The target is a CRM domain-containing protein from a Euryarchaeota archaeon.

Target sequence: MSNIPERIRLMASDSRLQVTVRVGKSGLTESVSQELEAQLVRNEVVKAKLNRGLAQDSAARELLWRQLEEAASARLVMARGNVAVFWRR

Starting nanobody, numbered sequentially along the chain: EVQLVESGGGLVQPGGSLRLSCVGSGRFSDAFLMGWYRQAPGQEPEFLARIKSNGSTTYADSVKGRFTISRDLAKSTVYLQMDYLKPEDTAVYYCNAKVFGEPHDAWGQGTQVTVSS

Structure prediction before any mutation:
Amino acid sequence: MSNIPERIRLMASDSRLQVTVRVGKSGLTESVSQELEAQLVRNEVVKAKLNRGLAQDSAARELLWRQLEEAASARLVMARGNVAVFWRR
Amino acid sequence: EVQLVESGGGLVQPGGSLRLSCVGSGRFSDAFLMGWYRQAPGQEPEFLARIKSNGSTTYADSVKGRFTISRDLAKSTVYLQMDYLKPEDTAVYYCNAKVFGEPHDAWGQGTQVTVSS
């Protein structure tokens, strides 16, 4: 059973949470994953955004989010459209 | 697009050591995770260890303290040092890599490790 605290889910859905990691034209890269991991040392949750058109469909987006989750040693809390929120656990 | 070849398996006595190697080619330099799994006959595959490209490592509890994963980036090679081997470590050992944008992991063909007196 996934054990994401309700507090974390509320932080993730807060409209005031700003996007601070962006996945650009080059897609997922080592530098993107290292940036996310570094931000998660400093912040309990981090919101990331994919450039429009980077993923062709929802399966491609899910793959990108899951790979980013693994690469950054993070936990995916939520994803909606081209935006996702990660937690450092 | 990534090919992985394991080597270094063999027959070893309990308490002994082996070092496995996994040489990668193709898009191996783009892999963000590399790791080792094993599978004994009739069992599900078991995760053992993984290493991120930045050098961070994770180990299964069953091998922590006995197995060490490492990587030589210049040689496109991942290693598994296995010490204090037990009969329960007998299995086929597989190298694994994950590459950004590829939906399927890359796997080697495996190398047999047999721990028996």

Every structure here is a computed model, and every binding outcome is a prediction rather than a measurement.

## Variant 1

What happens if the binder changes F to Y at position 32 in CDR1 and S to G at position 53 in CDR2?

Prediction: Binding improves in the model, and this becomes the best design so far. Y32 keeps the ring against target Q67 and A71 and adds packing and a hydrogen bond with target E70. G53 gives up serine's hydrogen bond to target E30, while binder N54 settles against target Q34. Either edit could be responsible.

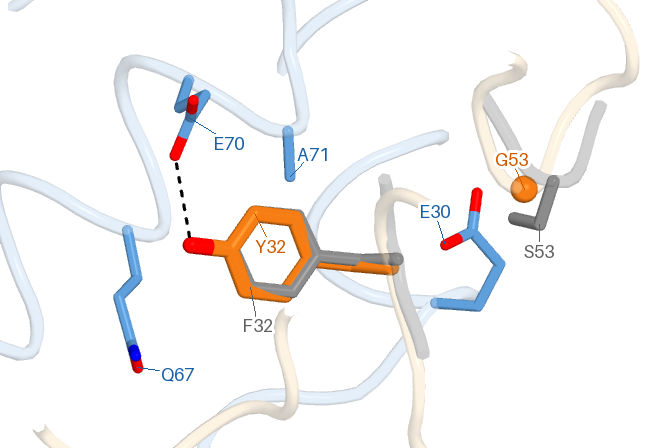
F to Y at position 32 and S to G at position 53, with old side chains gray, new ones orange, and target E30, Q67, E70 and A71 blue. Only one of the repeated predictions is pictured each time, with dashes for its possible hydrogen bonds; some don't hold up in repeat predictions, and the text doesn't count them.

## Variant 2

How does that design respond to G to Q at position 53 and P to D at position 103 in CDR3?

Prediction: The pair is computed to be strongly unfavorable. Q53 reaches target E30, and D103 meets target L63 as proline does, so the contacts do not explain the loss.

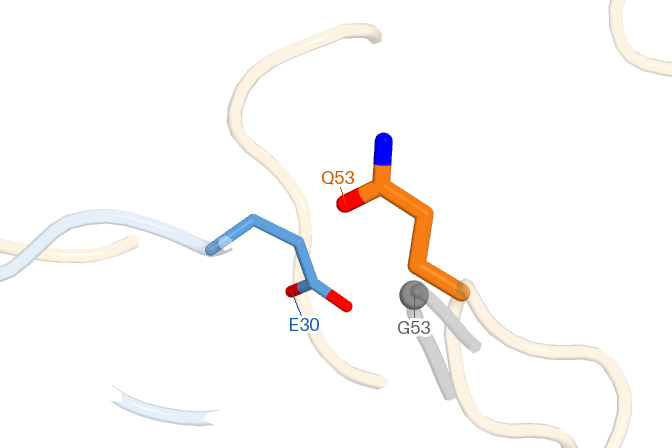
G to Q at position 53, beside target E30.

## Variant 3

What about L to V at position 33 and G to K at position 53 instead?

Prediction: Modeled affinity is lower. The shorter valine only grazes target E70, where leucine packs. K53 lies against target E30, but binder N54 loses its contact with target Q34, perhaps because a side chain at position 53 shifts the loop.

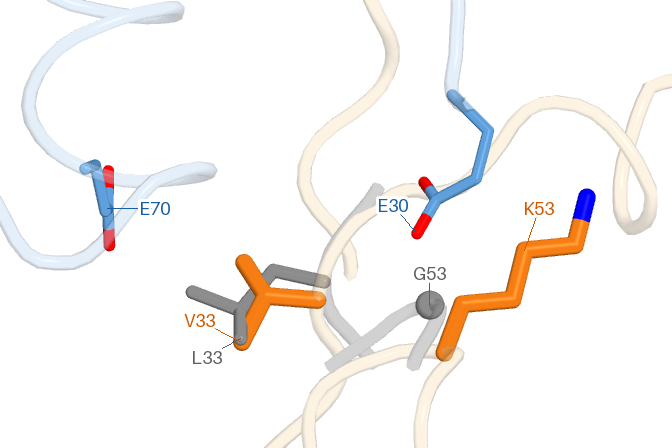
L to V at position 33 and G to K at position 53, with target E30 and E70.

## Variant 4

What follows from L to K at position 33, F to M at position 100 and E to S at position 102?

Prediction: Computed binding is sharply reduced. Beforehand, binder L33 rests on target E70, F100 lies against target L28, T29 and A71, and the E102 backbone hydrogen-bonds to target Q67. The variant cannot be placed reliably, so its contacts are unknown.

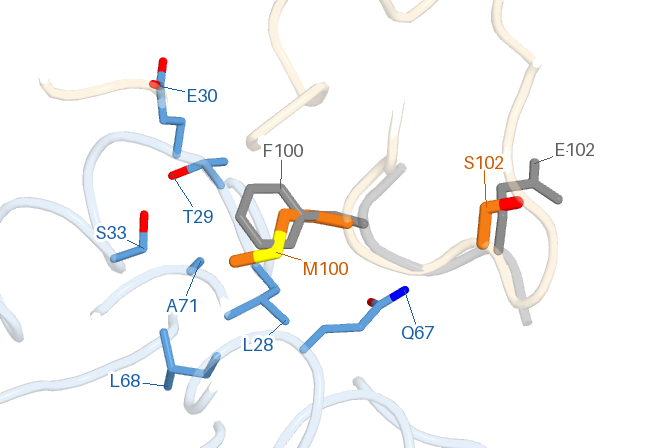
F to M at position 100 and E to S at position 102, near target L28, T29, Q67 and A71.

## Variant 5

How do K to D at position 98 and F to L at position 100 fare?

Prediction: They are expected to be highly deleterious, and no dependable complex emerges. Binder K98 sits against target E70, so aspartate there may be repelled. Leucine also removes the ring beside target L28 and A71.

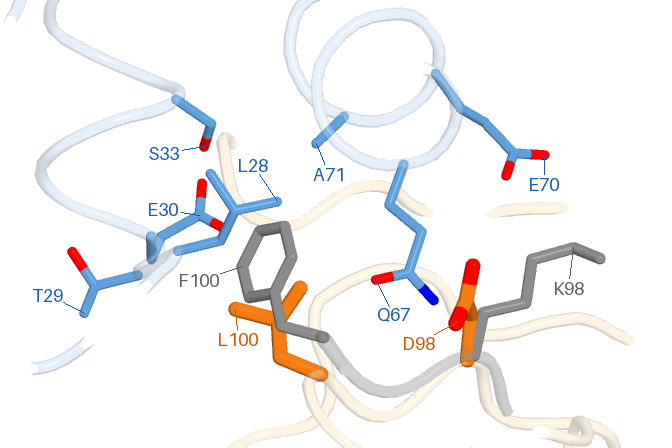
K to D at position 98 and F to L at position 100, overlaid on the earlier pose near target L28, E70 and A71.

## Variant 6

What is the effect of Y to H at position 32 with G to A at position 53?

Prediction: Modeled affinity is much lower, and the binder's placement is uncertain. The smaller, more polar histidine may not reproduce tyrosine's packing and hydrogen bond at target E70. Alanine adds a methyl group near target E30 and Q34.

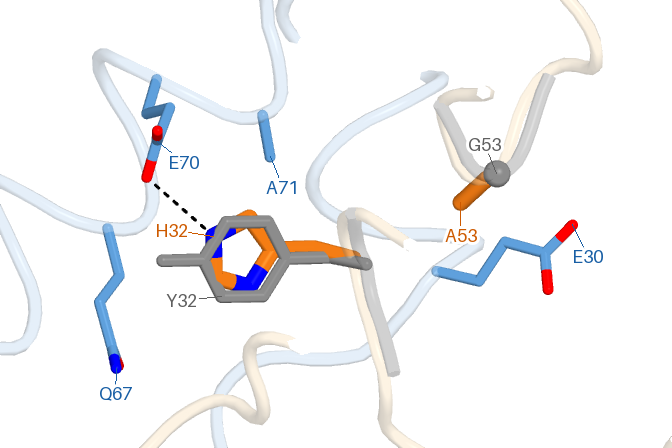
Y to H at position 32 and G to A at position 53, with target E30, Q67, E70 and A71.

## Variant 7

What if Y to H at position 32 comes with N to R at position 54 and P to R at position 103?

Prediction: The combination is computed to be very unfavorable, with no trustworthy arrangement on the target. It replaces the tyrosine bonded to target E70, the asparagine bonded to target E37 and the proline resting on target L63. Arginine might seem suited to acidic E37, but any attraction is apparently outweighed.

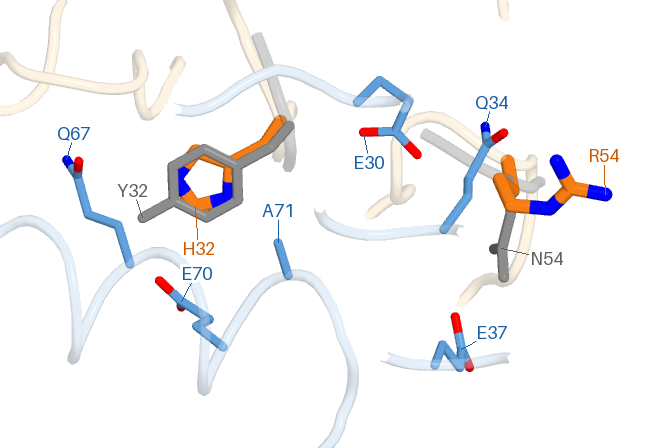
Y to H at position 32 and N to R at position 54, near target Q34, E37 and E70.

## Variant 8

Where do Y to L at position 32, L to D at position 33 and G to N at position 101 lead?

Prediction: Computed binding is greatly reduced, and the new contacts are unresolved. Leucine lacks tyrosine's hydroxyl for target E70, and D33 may put a like charge beside that glutamate. Asparagine could constrain the backbone that G101 uses to bond with target Q67.

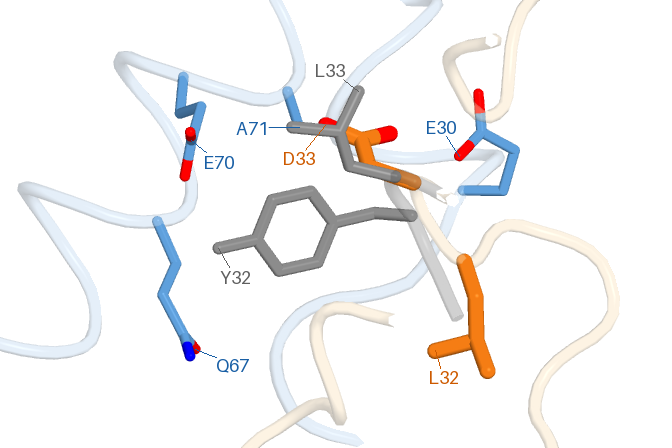
Y to L at position 32 and L to D at position 33, overlaid on the earlier pose near target Q67, E70 and A71.

## Variant 9

Still building on variant 1, what comes of S to T at position 29, D to F at position 30 and G to F at position 101?

Prediction: The set is expected to be beneficial and becomes the best design so far. F101 keeps the backbone bond to target Q67 and lays its ring on a hydrophobic patch of target L28, L54, A55, A60 and L64. At two positions previously without steady contact, binder F30 meets target L28 and binder T29 brushes target T29.

Elsewhere, binder G53 gains a backbone bond to target Q34, binder R71 and L73 engage target E30, and binder K52 loses its bond to the target A71 backbone. Covering the patch plausibly drives the gain, though no edit is isolated.

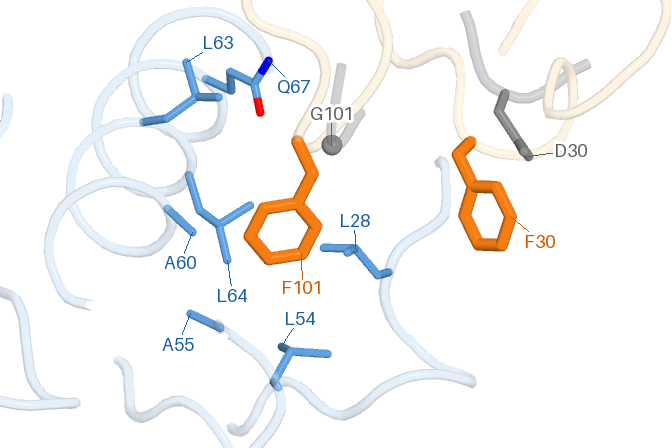
D to F at position 30 and G to F at position 101, with target L28, L54, A55, A60 and L64.

## Variant 10

How does this design take F to L at position 100 and P to S at position 103?

Prediction: Modeled affinity is far lower. F100 touches target L28, T29, L64, Q67, L68 and A71, whereas leucine retains only L64. Serine scarcely reaches target L63, and binder R71 loses its salt bridge to target E30. Thinner nonpolar packing is a likely cause.

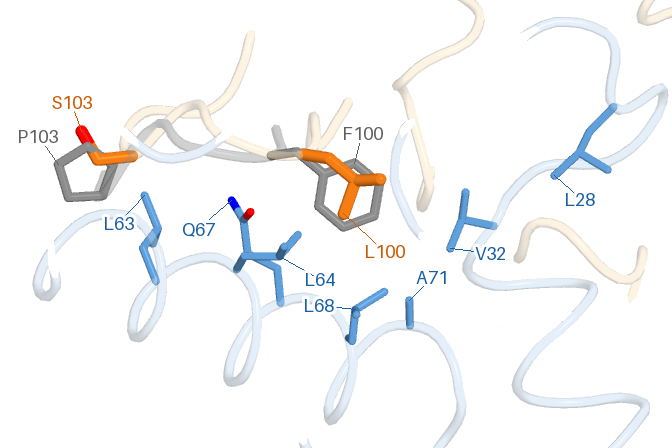
F to L at position 100 and P to S at position 103, near target L28, L63, L64 and L68.

## Variant 11

What results from G to D at position 53, F to I at position 101 and E to Q at position 102?

Prediction: These edits are computed to be strongly unfavorable, leaving no reliable pose. Aspartate approaches acidic target E30, and branched isoleucine may cover the hydrophobic patch less well than a flat ring. Binder E102 bonds to target Q67 through its backbone, so glutamine's role is unclear.

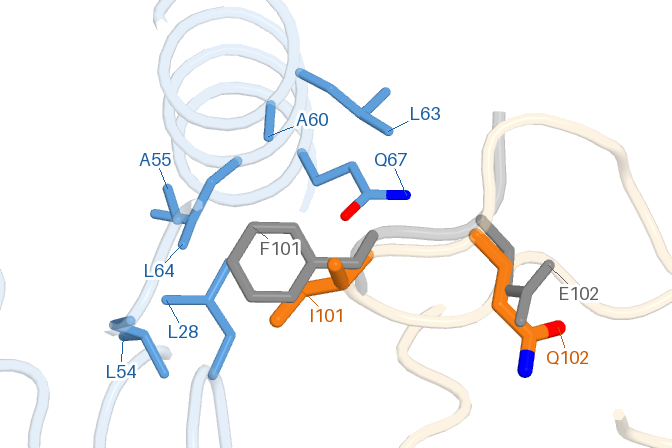
F to I at position 101 and E to Q at position 102, with target L28, L54, L64 and Q67.

## Variant 12

What happens with F to L at positions 30 and 100, plus F to I at position 101?

Prediction: Expected binding is severely reduced, and the model finds no convincing fit. All three original rings contact target L28. Their replacements are also nonpolar, suggesting that size and shape matter as well as hydrophobicity.

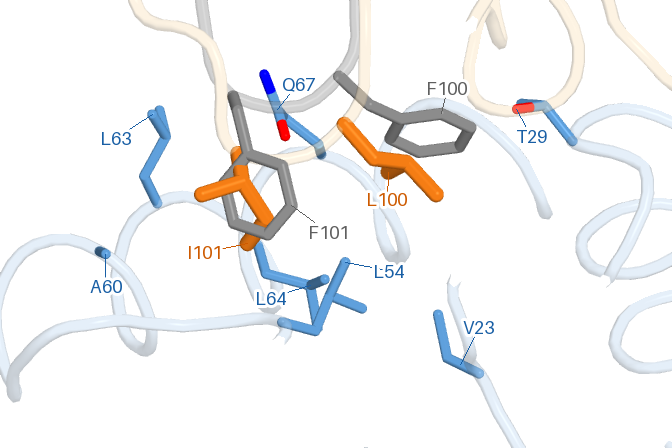
F to L at position 100 and F to I at position 101, near target T29, L54, A60 and L64.

## Variant 13

What does F to W at position 100 do alone?

Prediction: Computed affinity is higher, making this the best design so far. Tryptophan keeps contact with target L28, L64, Q67, L68 and A71, trades target T29 for S33, and hydrogen-bonds to the target L28 backbone. Binder F30 gains target T29, while binder R71 and L73 release target E30. The larger ring and its NH donor, which phenylalanine lacks, probably explain the gain.

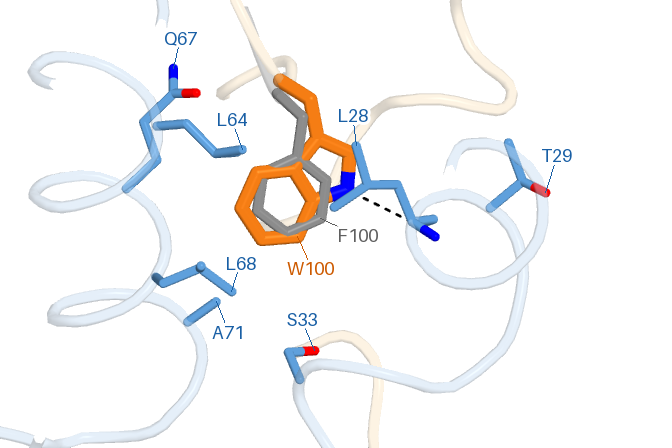
F to W at position 100, among target L28, S33, L64, Q67, L68 and A71.

## Variant 14

With W100 in place, how do F to A at position 30, N to E at position 54 and F to K at position 101 fare?

Prediction: They are expected to be highly deleterious, and the bound geometry is uncertain. Alanine removes the ring now against target K25 and T29. Glutamate may repel target E37, asparagine's hydrogen-bond partner, and lysine would bring charge to the hydrophobic patch.

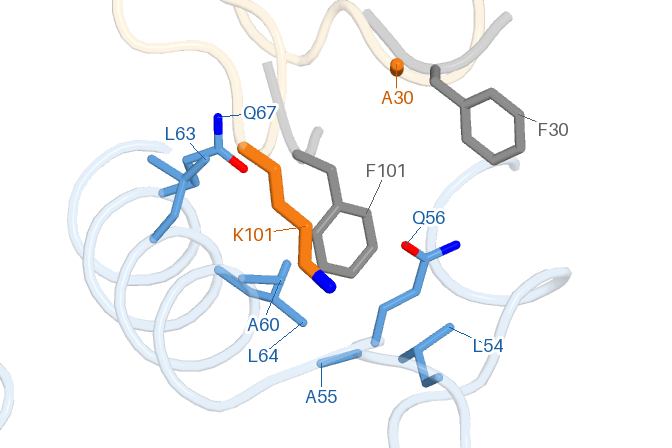
F to A at position 30 and F to K at position 101, overlaid on the earlier pose near target L54, A55, A60 and L64.

## Variant 15

What about F to L at position 30 by itself?

Prediction: Modeled binding is essentially unchanged, and F30 stays. Leucine keeps the contact with target T29 and loses target K25, so this ring seems dispensable. That points to positions 100 and 101 as the likelier causes of the loss in variant 12.

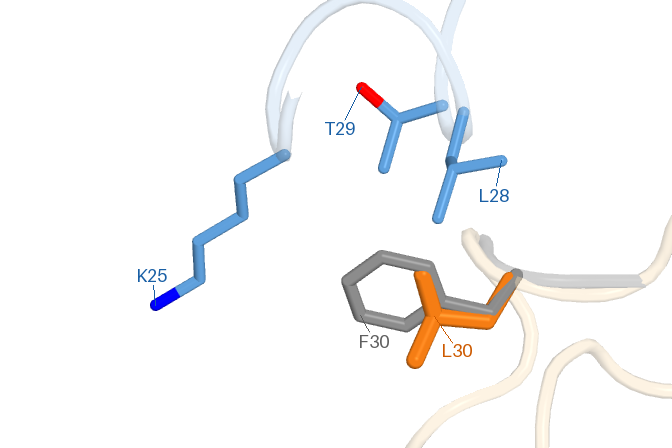
F to L at position 30, beside target K25, L28 and T29.

## Variant 16

How does the binder respond to Y to S at position 32 and K to T at position 52?

Prediction: The pair is computed to be very unfavorable, and no credible pose remains. Y32 hydrogen-bonds to target E70, while K52 forms a salt bridge with target E37 and a hydrogen bond with target S73. Both replacements are probably too short to reach these partners.

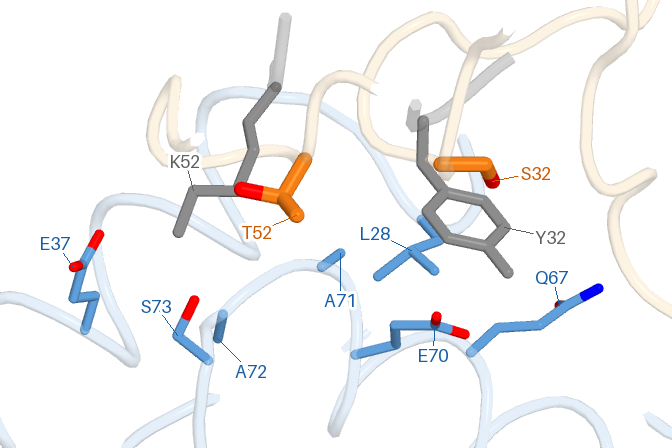
Y to S at position 32 and K to T at position 52, with target E37, Q67, E70 and S73.

## What the target wants

The best design overall is variant 13: EVQLVESGGGLVQPGGSLRLSCVGSGRFTFAYLMGWYRQAPGQEPEFLARIKGNGSTTYADSVKGRFTISRDLAKSTVYLQMDYLKPEDTAVYYCNAKVWFEPHDAWGQGTQVTVSS

It carries the new residues T29, F30, Y32, G53, W100 and F101. Its predicted affinity is much higher than the starting design's, and its modeled interface is moderately confident.

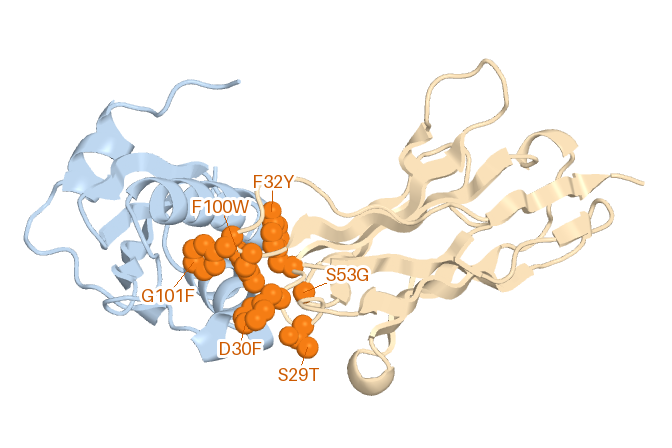
The final complex, with the target pale blue, the binder pale orange and side chains that differ from the start as orange spheres.

The predictions favor two large aromatic side chains in CDR3: tryptophan at position 100, packing against and hydrogen-bonding to target L28, and phenylalanine at position 101, covering the patch around target L54 and L64. Alongside them, the backbones of binder V99, F101 and E102 bond to target Q67, and P103 rests on target L63. Binder position 30 accepts phenylalanine or leucine.

Around this core, the models favor hydrogen-bond donors and positive charges facing the target's acids: binder Y32 and K98 at target E70, with L33 packed nearby, and binder K52 and N54 at target E37, with glycine at position 53. They disfavor smaller side chains at positions 32, 100 and 101, new acids near the target's glutamates, and charge on the hydrophobic patch, although these cautions all come from variants with several edits.